Target, bacterial orotate phosphoribosyltransferase: MSAEARAQLAADIDAAARLTGSFRLRSGAQATEYFDKYRFEADPRLLARVAKAMVLLVPDEVEVLAGVELGGVPIATAMSLFNGRPAAFVRKEAKTYGTCLAVEGGDLRGKHVAIIEDVISTGGAVRDAKARLDEVGAITVAVVCAVWRADRPPAIEGLDIPVFAALTLADLKPR
Starting minibinder, 79 residues: SEEKIEEFKAAKKGAKDEATADFKAEHGLEDDDPDTEETKELRRMLKSKLNDIDEEWGFDYIILKAELEKQEAEEAANQ

Co-folded model of the target and the binder:
């Protein structure tokens, strides 16, 4: 993706997701702006542009796109439609009985997978998802996200796998 | 300000401590319980709940920092 295309995508995501008003944060602090990530995921044209940008980041050896519940699932599905790689879906909680349905979408044993997320700030959900993929014998080789929303370079603490982001926090800040 | 950031961090710690206590009470989980398949899964579930809190509060943290930067810029412009 060119620098110009990246800047335009960032601007359009910001315009869709940014809310202005009076917002109370979880801590009780007040803010005049808020970021609602589902606003860009729910827009079919913006979702398609995000998915298309993310497909370009997927390493060649990746066989399956593993979307993390919830926001990673629509993105992984859209990416799958663009590049023909099958999608899989990683639940937050496995069932306590049966075959353990934390990972849906087929047999991933021995498959090279990329974990697909919408927005990452800490990466805890990615660590959890990788653990679930390990349990089914999948080989996670990359993490691909739409927005890396942290003040540090893209990396997941405790994981030695690359993280590729279509946009970073810096891309979303006015310049 | 640094004061607002420290207040945020303290509130987050409180939320995580409360979630931990609630989870332990709900499931009867103690730190010194032996490793069984059941207690290993409960510990994974607790860790996942705490990771969710970290992620959610991480979103709020970025919003808080942007608000504080906006306030600092407004103060500088008014001097």
């Amino acid at each position: 993706m060119s620098a110009e295309a990246r800047a335009q995508l960032a601007a359009d995501i910001d315009a869709a997701a940014r809310l202005t008003g009076s917002f109370r944060l979880r801590s009780g602090a007040q803010a005049t702006e808020y970021f609602d990530k589902y606003r860009f995921e729910a827009d079919p044209r913006l979702l398609a542009r995000v998915a298309k940008a993310m497909v370009l980041l997927v390493p060649d050896e990746v066989e399956v796109l593993a979307g993390v519940e919830l926001g990673g699932v629509p993105i992984a599905t859209a990416m799958s439609l663009f590049n023909g790689r099958p999608a899989a879906f990683v639940r937050k909680e496995a069932k306590t009985y049966g075959t353990c349905l934390a990972v849906e979408g087929g047999d991933l044993r021995g498959k090279h997978v990329a974990i697909i997320e919408d927005v990452i700030s800490t990466g805890g959900a990615v660590r959890d998802a990788k653990a679930r993929l390990d349990e089914v014998g999948a080989i996670t080789v990359a993490v691909v996200c739409a927005v890396w929303r942290a003040d540090r370079p893209p990396a997941i603490e405790g994981l030695d796998i690359p993280v590729f982001a279509a946009l970073t926090l810096a891309d979303l800040k006015p310049r | 300000s640094e004061e607002k950031i420290e207040e945020f961090k303290a509130a987050k710690k409180g939320a995580k401590d409360e979630a931990t206590a609630d989870f332990k009470a709900e499931h009867g989980l103690e730190d010194d319980d032996p490793d069984t398949e059941e207690t290993k899964e409960l510990r994974r579930m607790l860790k996942s709940k705490l990771n969710d809190i970290d992620e959610e509060w991480g979103f709020d943290y970025i919003i808080l920092k942007a608000e504080l930067e906006k306030q600092e810029a407004e103060e500088a412009a008014n001097q």

The structures and binding effects below are all computed, and experiments could show something different.

### Step 1: D52E, E55Q, D60Q

Together, these edits to the binder's helix 2 were predicted to destabilize the complex strongly, so the parent sequence (the best design so far, here the starting one) stayed. In it, D52 paired with the target's K92, E55 hydrogen-bonded with the 121–123 loop, and D60 formed a salt bridge with R26. The model could not place the variant reliably, so its new contacts are unknown. Loss of negative charge at 55 and 60 may have contributed.

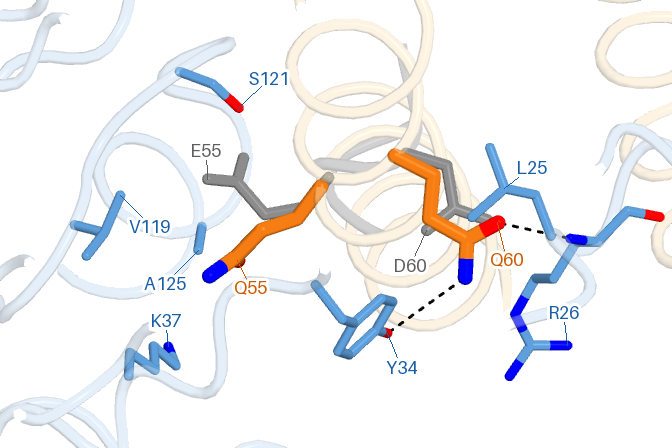
Close-up of E55Q and D60Q, with the old side chains in gray, the new ones in orange and target residues including L25, R26, Y34 and S121 in blue. The close-ups each come from a single predicted structure, whose polar contacts are dashed; the text counts only contacts that most of the models share.

### Step 2: R44F, E55I, E56W

This set was computed to be highly unfavorable, and the parent sequence was kept. Its R44 sat near the target's R132, E55 hydrogen-bonded with S121, T122 and G123, and E56 lay against R26. No dependable placement came out for the variant. One likely factor is that isoleucine's nonpolar side chain cannot replace the hydrogen bonds E55 made.

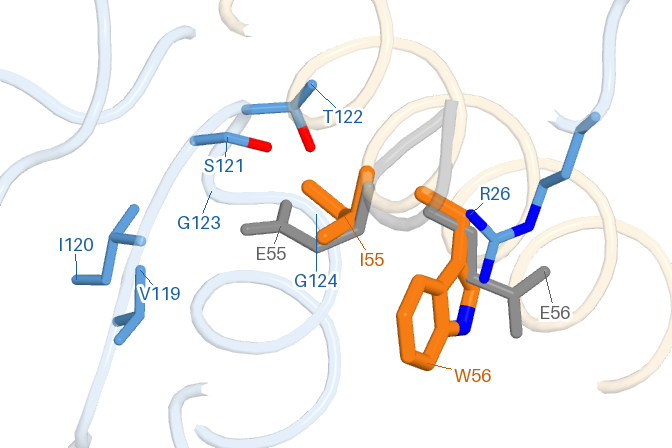
Close-up of E55I and E56W, laid onto the earlier design's pose, with target residues R26 and V119 to G124.

### Step 3: F8D, E56F, L64Y

The variant was expected to be a much weaker binder, leaving the parent sequence in place. F8, on helix 1, had packed against the target's S27; E56 had contacted R26, and L64 had only grazed L25 and A29. Again the modelled placement was too uncertain to read. F8D put a charge where an aromatic ring had packed, which may have hurt.

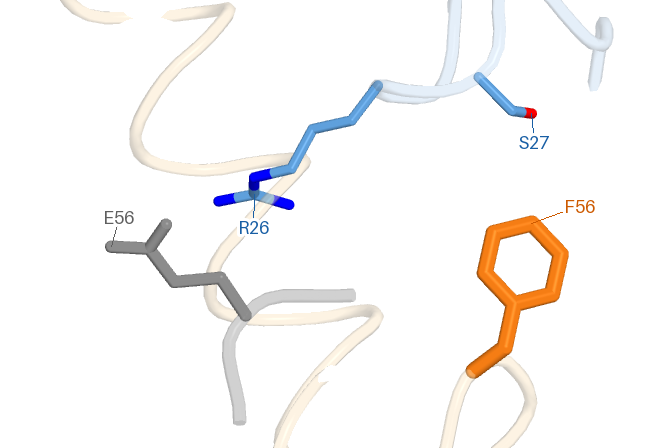
Close-up of E56F, laid onto the earlier design's pose, with target residues R26 and S27.

### Step 4: F8Y, S48N, E56Q

These edits were predicted to be harmful, though less drastically so, and were not carried forward. Y8 still packed on the target's S27, and Q56 kept its backbone hydrogen bond to R26. N48, however, only packed on D128, where S48 had hydrogen-bonded. E55 also lost its hydrogen bonds to S121. The lost polar contacts probably mattered, but the edits cannot be separated.

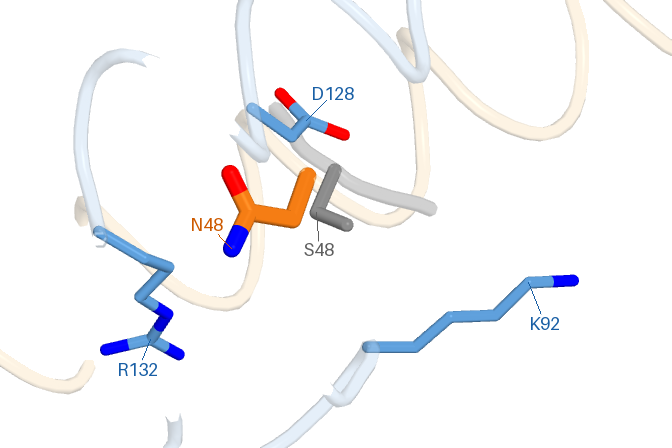
Close-up of S48N, with target residues K92, D128 and R132.

### Step 5: M45E, E55D, I62V

The modelled interaction got stronger, and all three edits were carried forward. Position 45 had no steady target contact before or after, and V62 kept the packing of I62 on the target's R149 and L169. D55 moved its hydrogen bonds along the loop to T122 and the backbone of G123, G124 and A125. Nearby, D54 gained a salt bridge with R127. The shorter acid, still charged, probably suited this stretch, though no variant isolated it.

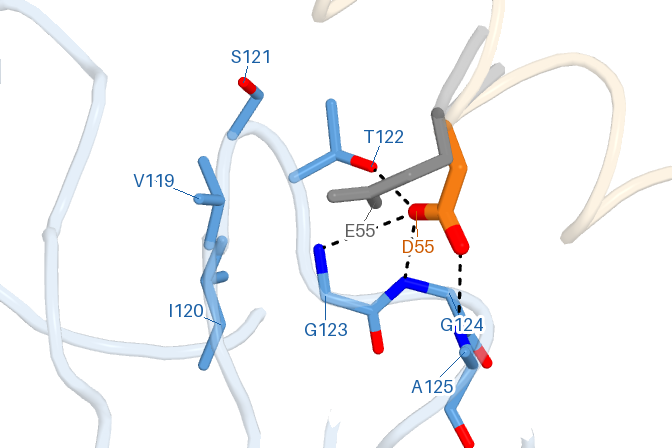
Close-up of E55D, with target residues V119 to A125.

### Step 6: F8M, A11V, D60N

Against the new parent sequence, this set was predicted to be strongly destabilizing and was dropped. F8 had packed on the target's S27, which A11 just touched, while D60 had paired with R26 and hydrogen-bonded to its backbone. The variant had no trustworthy modelled placement. Asparagine is uncharged and cannot form that salt bridge, a plausible part of the loss.

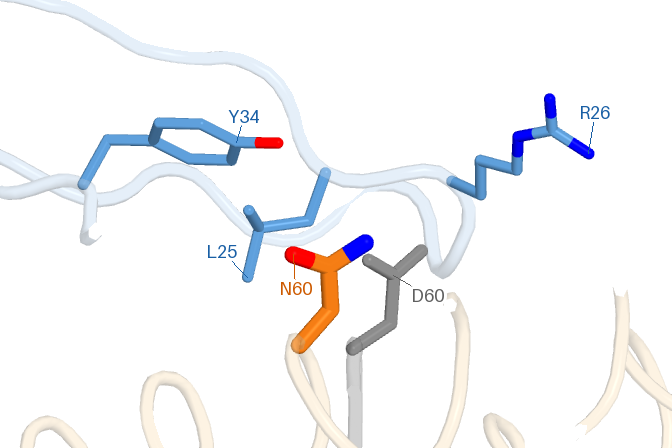
Close-up of D60N, with target residues L25, R26 and Y34.

### Step 7: D52Y, F59D, E67L

The combination was computed to be far less favorable than the parent sequence, which remained. Y52 packed on the target's K92, A125 and D128 but gave up the salt bridge with K92. D59 exchanged packing on Y34 and F35 for a hydrogen bond to S121. L67 lost every hydrogen bond E67 had made with T32, as expected of a nonpolar side chain, and that loss may have weighed heavily.

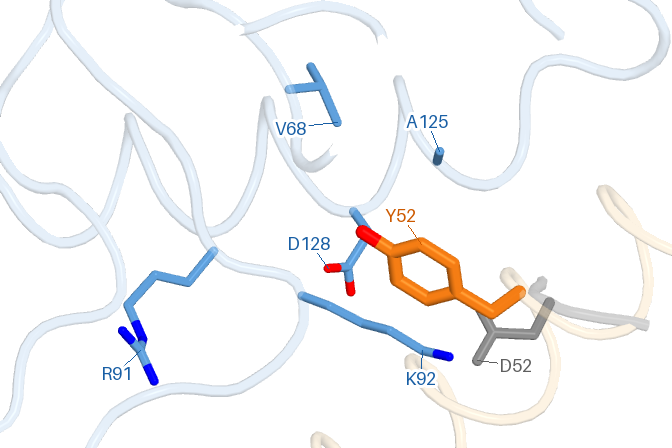
Close-up of D52Y, with target residues V68, R91, K92, A125 and D128.

### Step 8: F8N, S48Y, E69Q

A much weaker binder was expected here, and none of the edits was kept. N8 hardly met the target's S27. Y48 lost the hydrogen bond to D128 but packed on D128 and R132 and bonded to E135. Position 69 had only marginal contact in either form. Elsewhere, D52 lost its salt bridge with K92, and D54 its backbone bond to T122. The bulk of Y48 may have disturbed these neighbors.

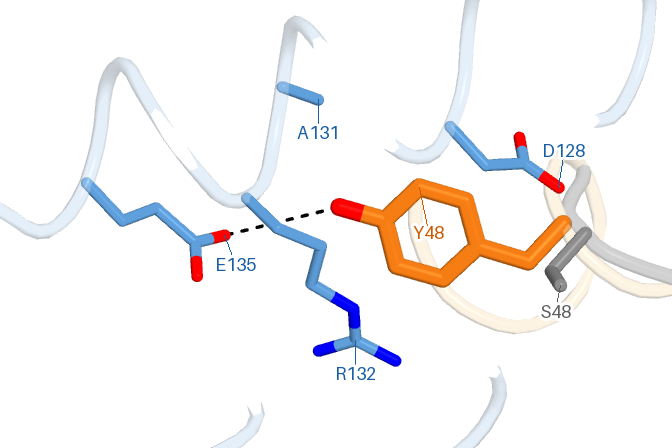
Close-up of S48Y, with target residues D128, A131, R132 and E135.

### Step 9: S48E, D54Y, V62I

These edits were predicted to destabilize the complex, so the parent sequence stood. E48 gained a salt bridge with the target's R132 but lay close to D128, which is also negative. I62 packed just as V62 had. Y54 only brushed T122 and R127, whereas D54 had formed a salt bridge with R127. The uncharged tyrosine could not replace that pairing, a likely cost.

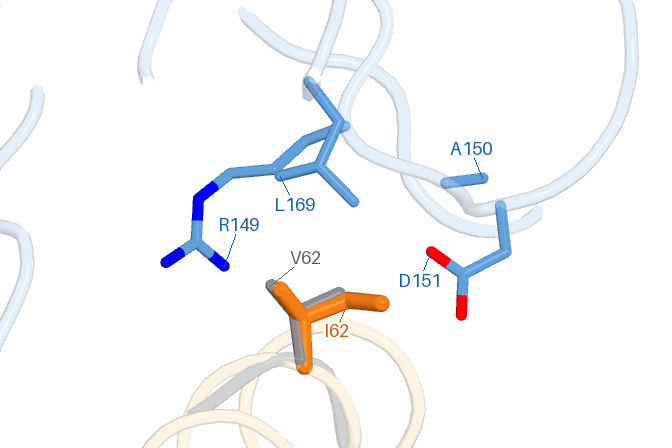
Close-up of V62I, with target residues R149, A150, D151 and L169.

### Step 10: F8L, E67Q, E69K

The modelled interaction got weaker, and the parent sequence was retained. L8 touched the target's S27 only lightly, while Q67 kept all the contacts of E67 with A31 and T32. K69 placed a positive charge near K173, itself positive, which was probably unhelpful. D60 also lost its salt bridge with R26, a change the edits do not directly explain.

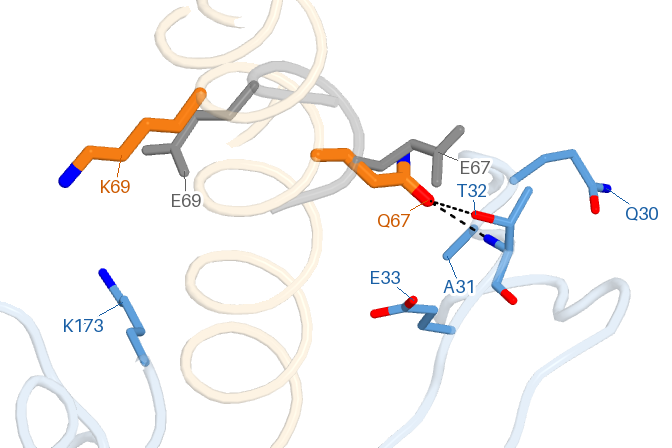
Close-up of E67Q and E69K, with target residues Q30, A31, T32, E33 and K173.

### Step 11: E56Q, F59L, E67I

This variant was predicted to be severely harmful and was set aside. Q56 kept its backbone bond to the target's R26 but not the salt bridge. L59 lost the packing of F59 on Y34 and F35. I67 still packed on A31, yet its hydrogen bonds to T32 were gone. Isoleucine's nonpolar side chain cannot form such bonds, which may explain part of the drop.

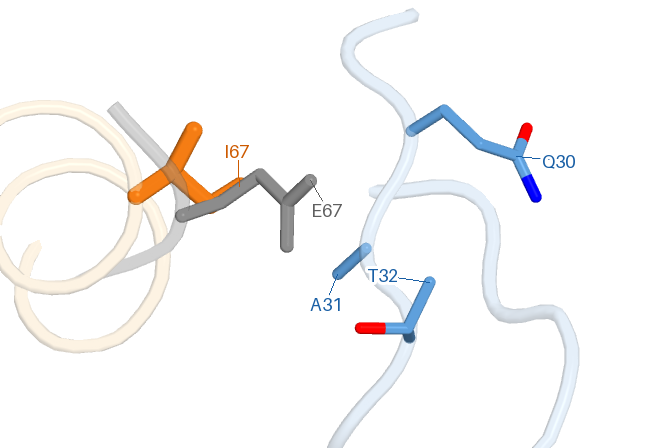
Close-up of E67I, with target residues Q30, A31 and T32.

### Step 12: S48E, E56N, K65R

Computed binding was essentially unchanged, and the parent sequence was kept. E48 gained a salt bridge with the target's R132 beside the like-charged D128. N56 kept its backbone bond to R26 without the salt bridge, and R65 lost the pairing K65 had made with D151. D54 also lost its contacts with T122 and R127. Gains and losses of charge pairing may have roughly balanced.

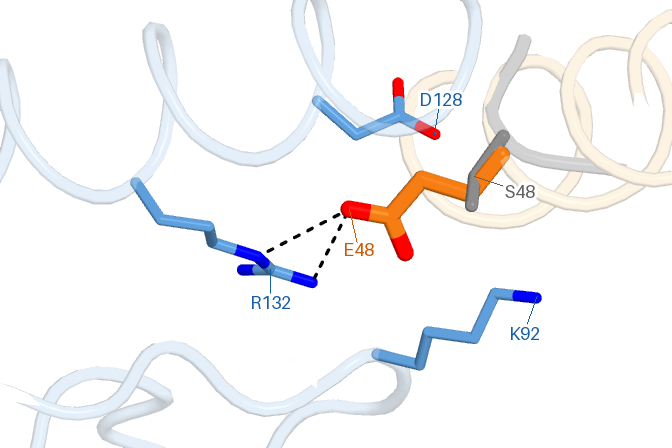
Close-up of S48E, with target residues K92, D128 and R132.

### Step 13: R44S, D55T, E69D

The set was predicted to destabilize the complex strongly, and nothing was carried forward. In the parent sequence, R44 paired with the target's E135, D55 hydrogen-bonded from T122 to A125, and E69 lay at the edge of K173. The variant's placement could not be trusted. Serine and threonine are uncharged, so the binder lost a positive charge at 44 and a negative one at 55, a possible cause.

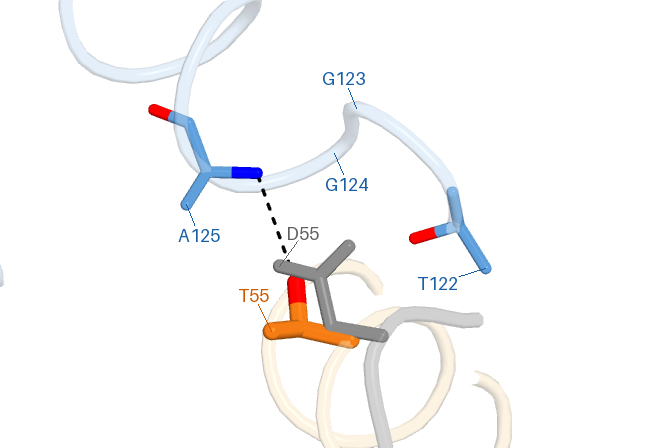
Close-up of D55T, with target residues T122, G123, G124 and A125.

### Step 14: D55E, F59Y, L64M

These edits were computed to be very unfavorable, and the parent sequence stayed. E55 returned to the bonding seen in the starting design, with S121, T122 and G123, and lost G124 and A125. Y59 actually gained contacts, including a hydrogen bond to the backbone of the target's F35. M64 stayed marginal. D54 lost T122 and R127. The longer acid may fit less well, but the contacts do not fully explain so large a fall.

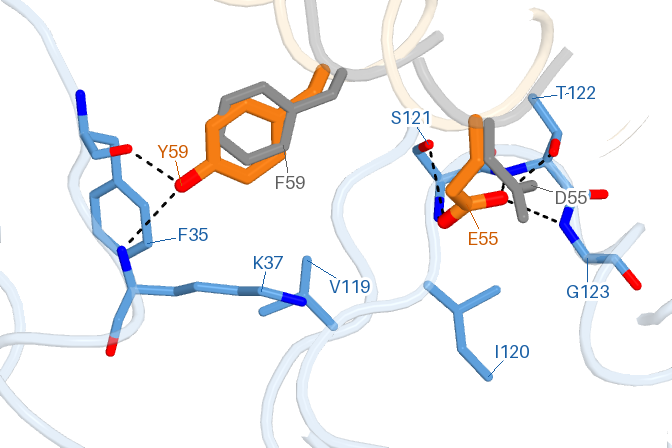
Close-up of D55E and F59Y, with target residues including F35, S121, T122 and G123.

### Step 15: E56Q, F59E, K70R

The variant was expected to be a stronger binder, and all three edits joined the parent sequence. Q56 gave up the salt bridge with the target's R26 but kept its backbone bond and packing. E59 abandoned Y34 and F35 and merely skimmed S121. R70 swapped a hydrogen bond to T32 for a salt bridge with E33, despite the nearby positive R18. That opposite-charge pair is the likeliest source of the gain, though it was not tested alone.

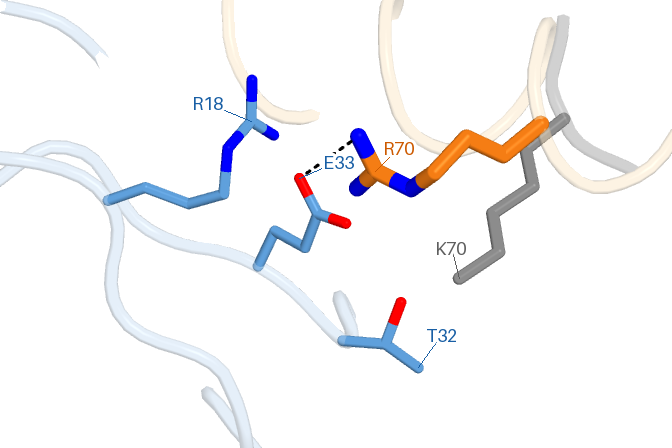
Close-up of K70R, with target residues R18, T32 and E33.

### Step 16: S48E, I63F, R70E

A strongly destabilizing effect was predicted, and the parent sequence remained. F63 extended the packing of I63 on the target's L25 and Y34 to F35 and R149. E48 again met both R132 and D128. E70 lost the salt bridge with E33 and scarcely reached T32. Reversing the charge at 70 ruled out that pairing, a probable contributor.

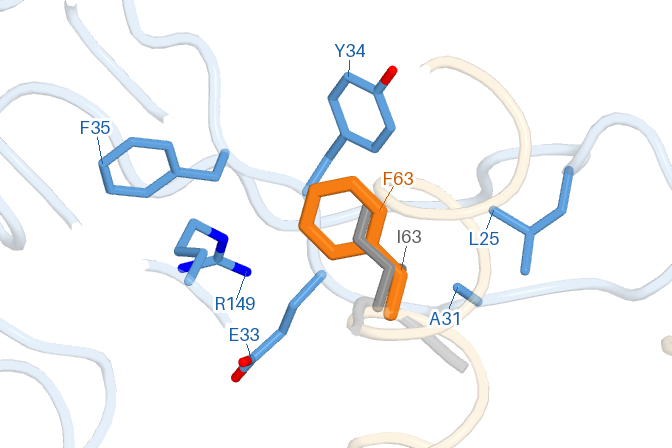
Close-up of I63F, with target residues L25, A31, E33, Y34, F35 and R149.

### Step 17: E41R, D54T, E67D

These edits were predicted to be harmful, and the parent sequence was left unchanged. R41 had no steady contact, where E41 had just touched the target's R132. T54 still packed on T122 but lost its backbone bond there and the salt bridge with R127. D67 kept its hydrogen bonds to T32 with less packing. The missing charge at 54 probably counted against the variant.

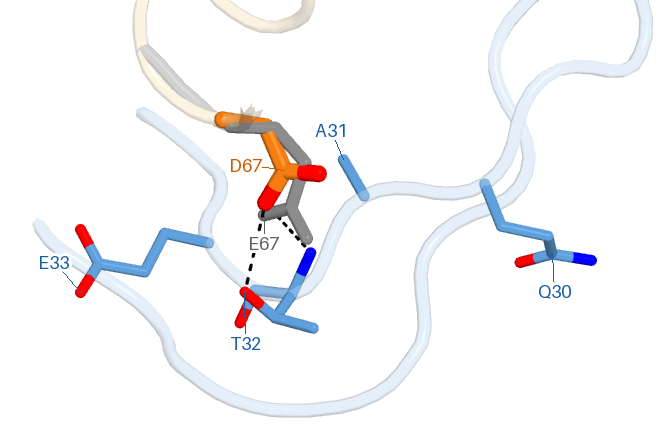
Close-up of E67D, with target residues Q30, A31, T32 and E33.

### Final design

The best design overall was the one from step 15, carrying M45E, E55D, E56Q, F59E, I62V and K70R. It was expected to be a much stronger binder than the starting design.

Final binder sequence: SEEKIEEFKAAKKGAKDEATADFKAEHGLEDDDPDTEETKELRRELKSKLNDIDDQWGEDYVILKAELERQEAEEAANQ

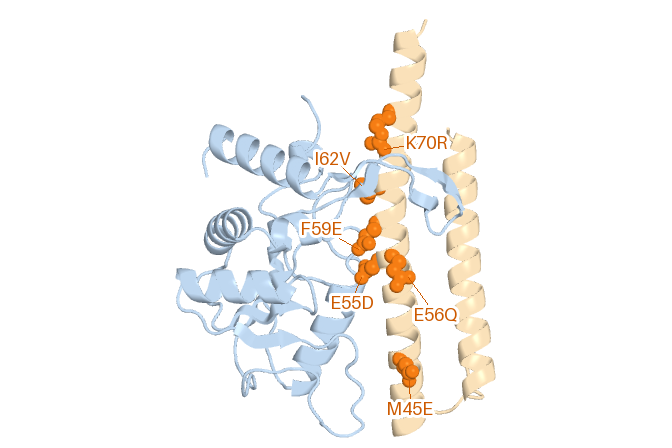
The whole final complex, with the target in pale blue, the binder in pale orange and the side chains that differ from the start as orange spheres.

### What this target wants from a binder

The predictions favor a helix 2 lined with acids facing the target's positive and loop residues: D52 toward K92, D54 toward R127, D55 along T122 to A125, and D60 on R26. Every step that replaced one of these four was unfavorable, although always alongside other edits. At 55, the shorter aspartate appeared in better company than glutamate.

At 67, a side chain that can hydrogen-bond to T32 seems needed: glutamine and aspartate came with moderate losses, leucine and isoleucine with large ones. Positive side chains are favored at 44, near E135, and at 70, where arginine pairs with E33.

Phenylalanine at 8, against S27, is the safest choice, since all five steps replacing it fell. Valine at 62 and isoleucine at 63 supply modest nonpolar packing. Position 56 tolerated glutamine in the best design, while tryptophan and phenylalanine appeared only in failing sets.

Some positions stay unresolved. Serine at 48 is favored, but glutamate there ranged from neutral to strongly unfavorable depending on its partners. At 59, glutamate was accepted although it gave up packing, and the contacts do not show why. The clearest things to avoid are uncharged residues at the acidic positions, nonpolar ones at 67, and a negative charge at 70.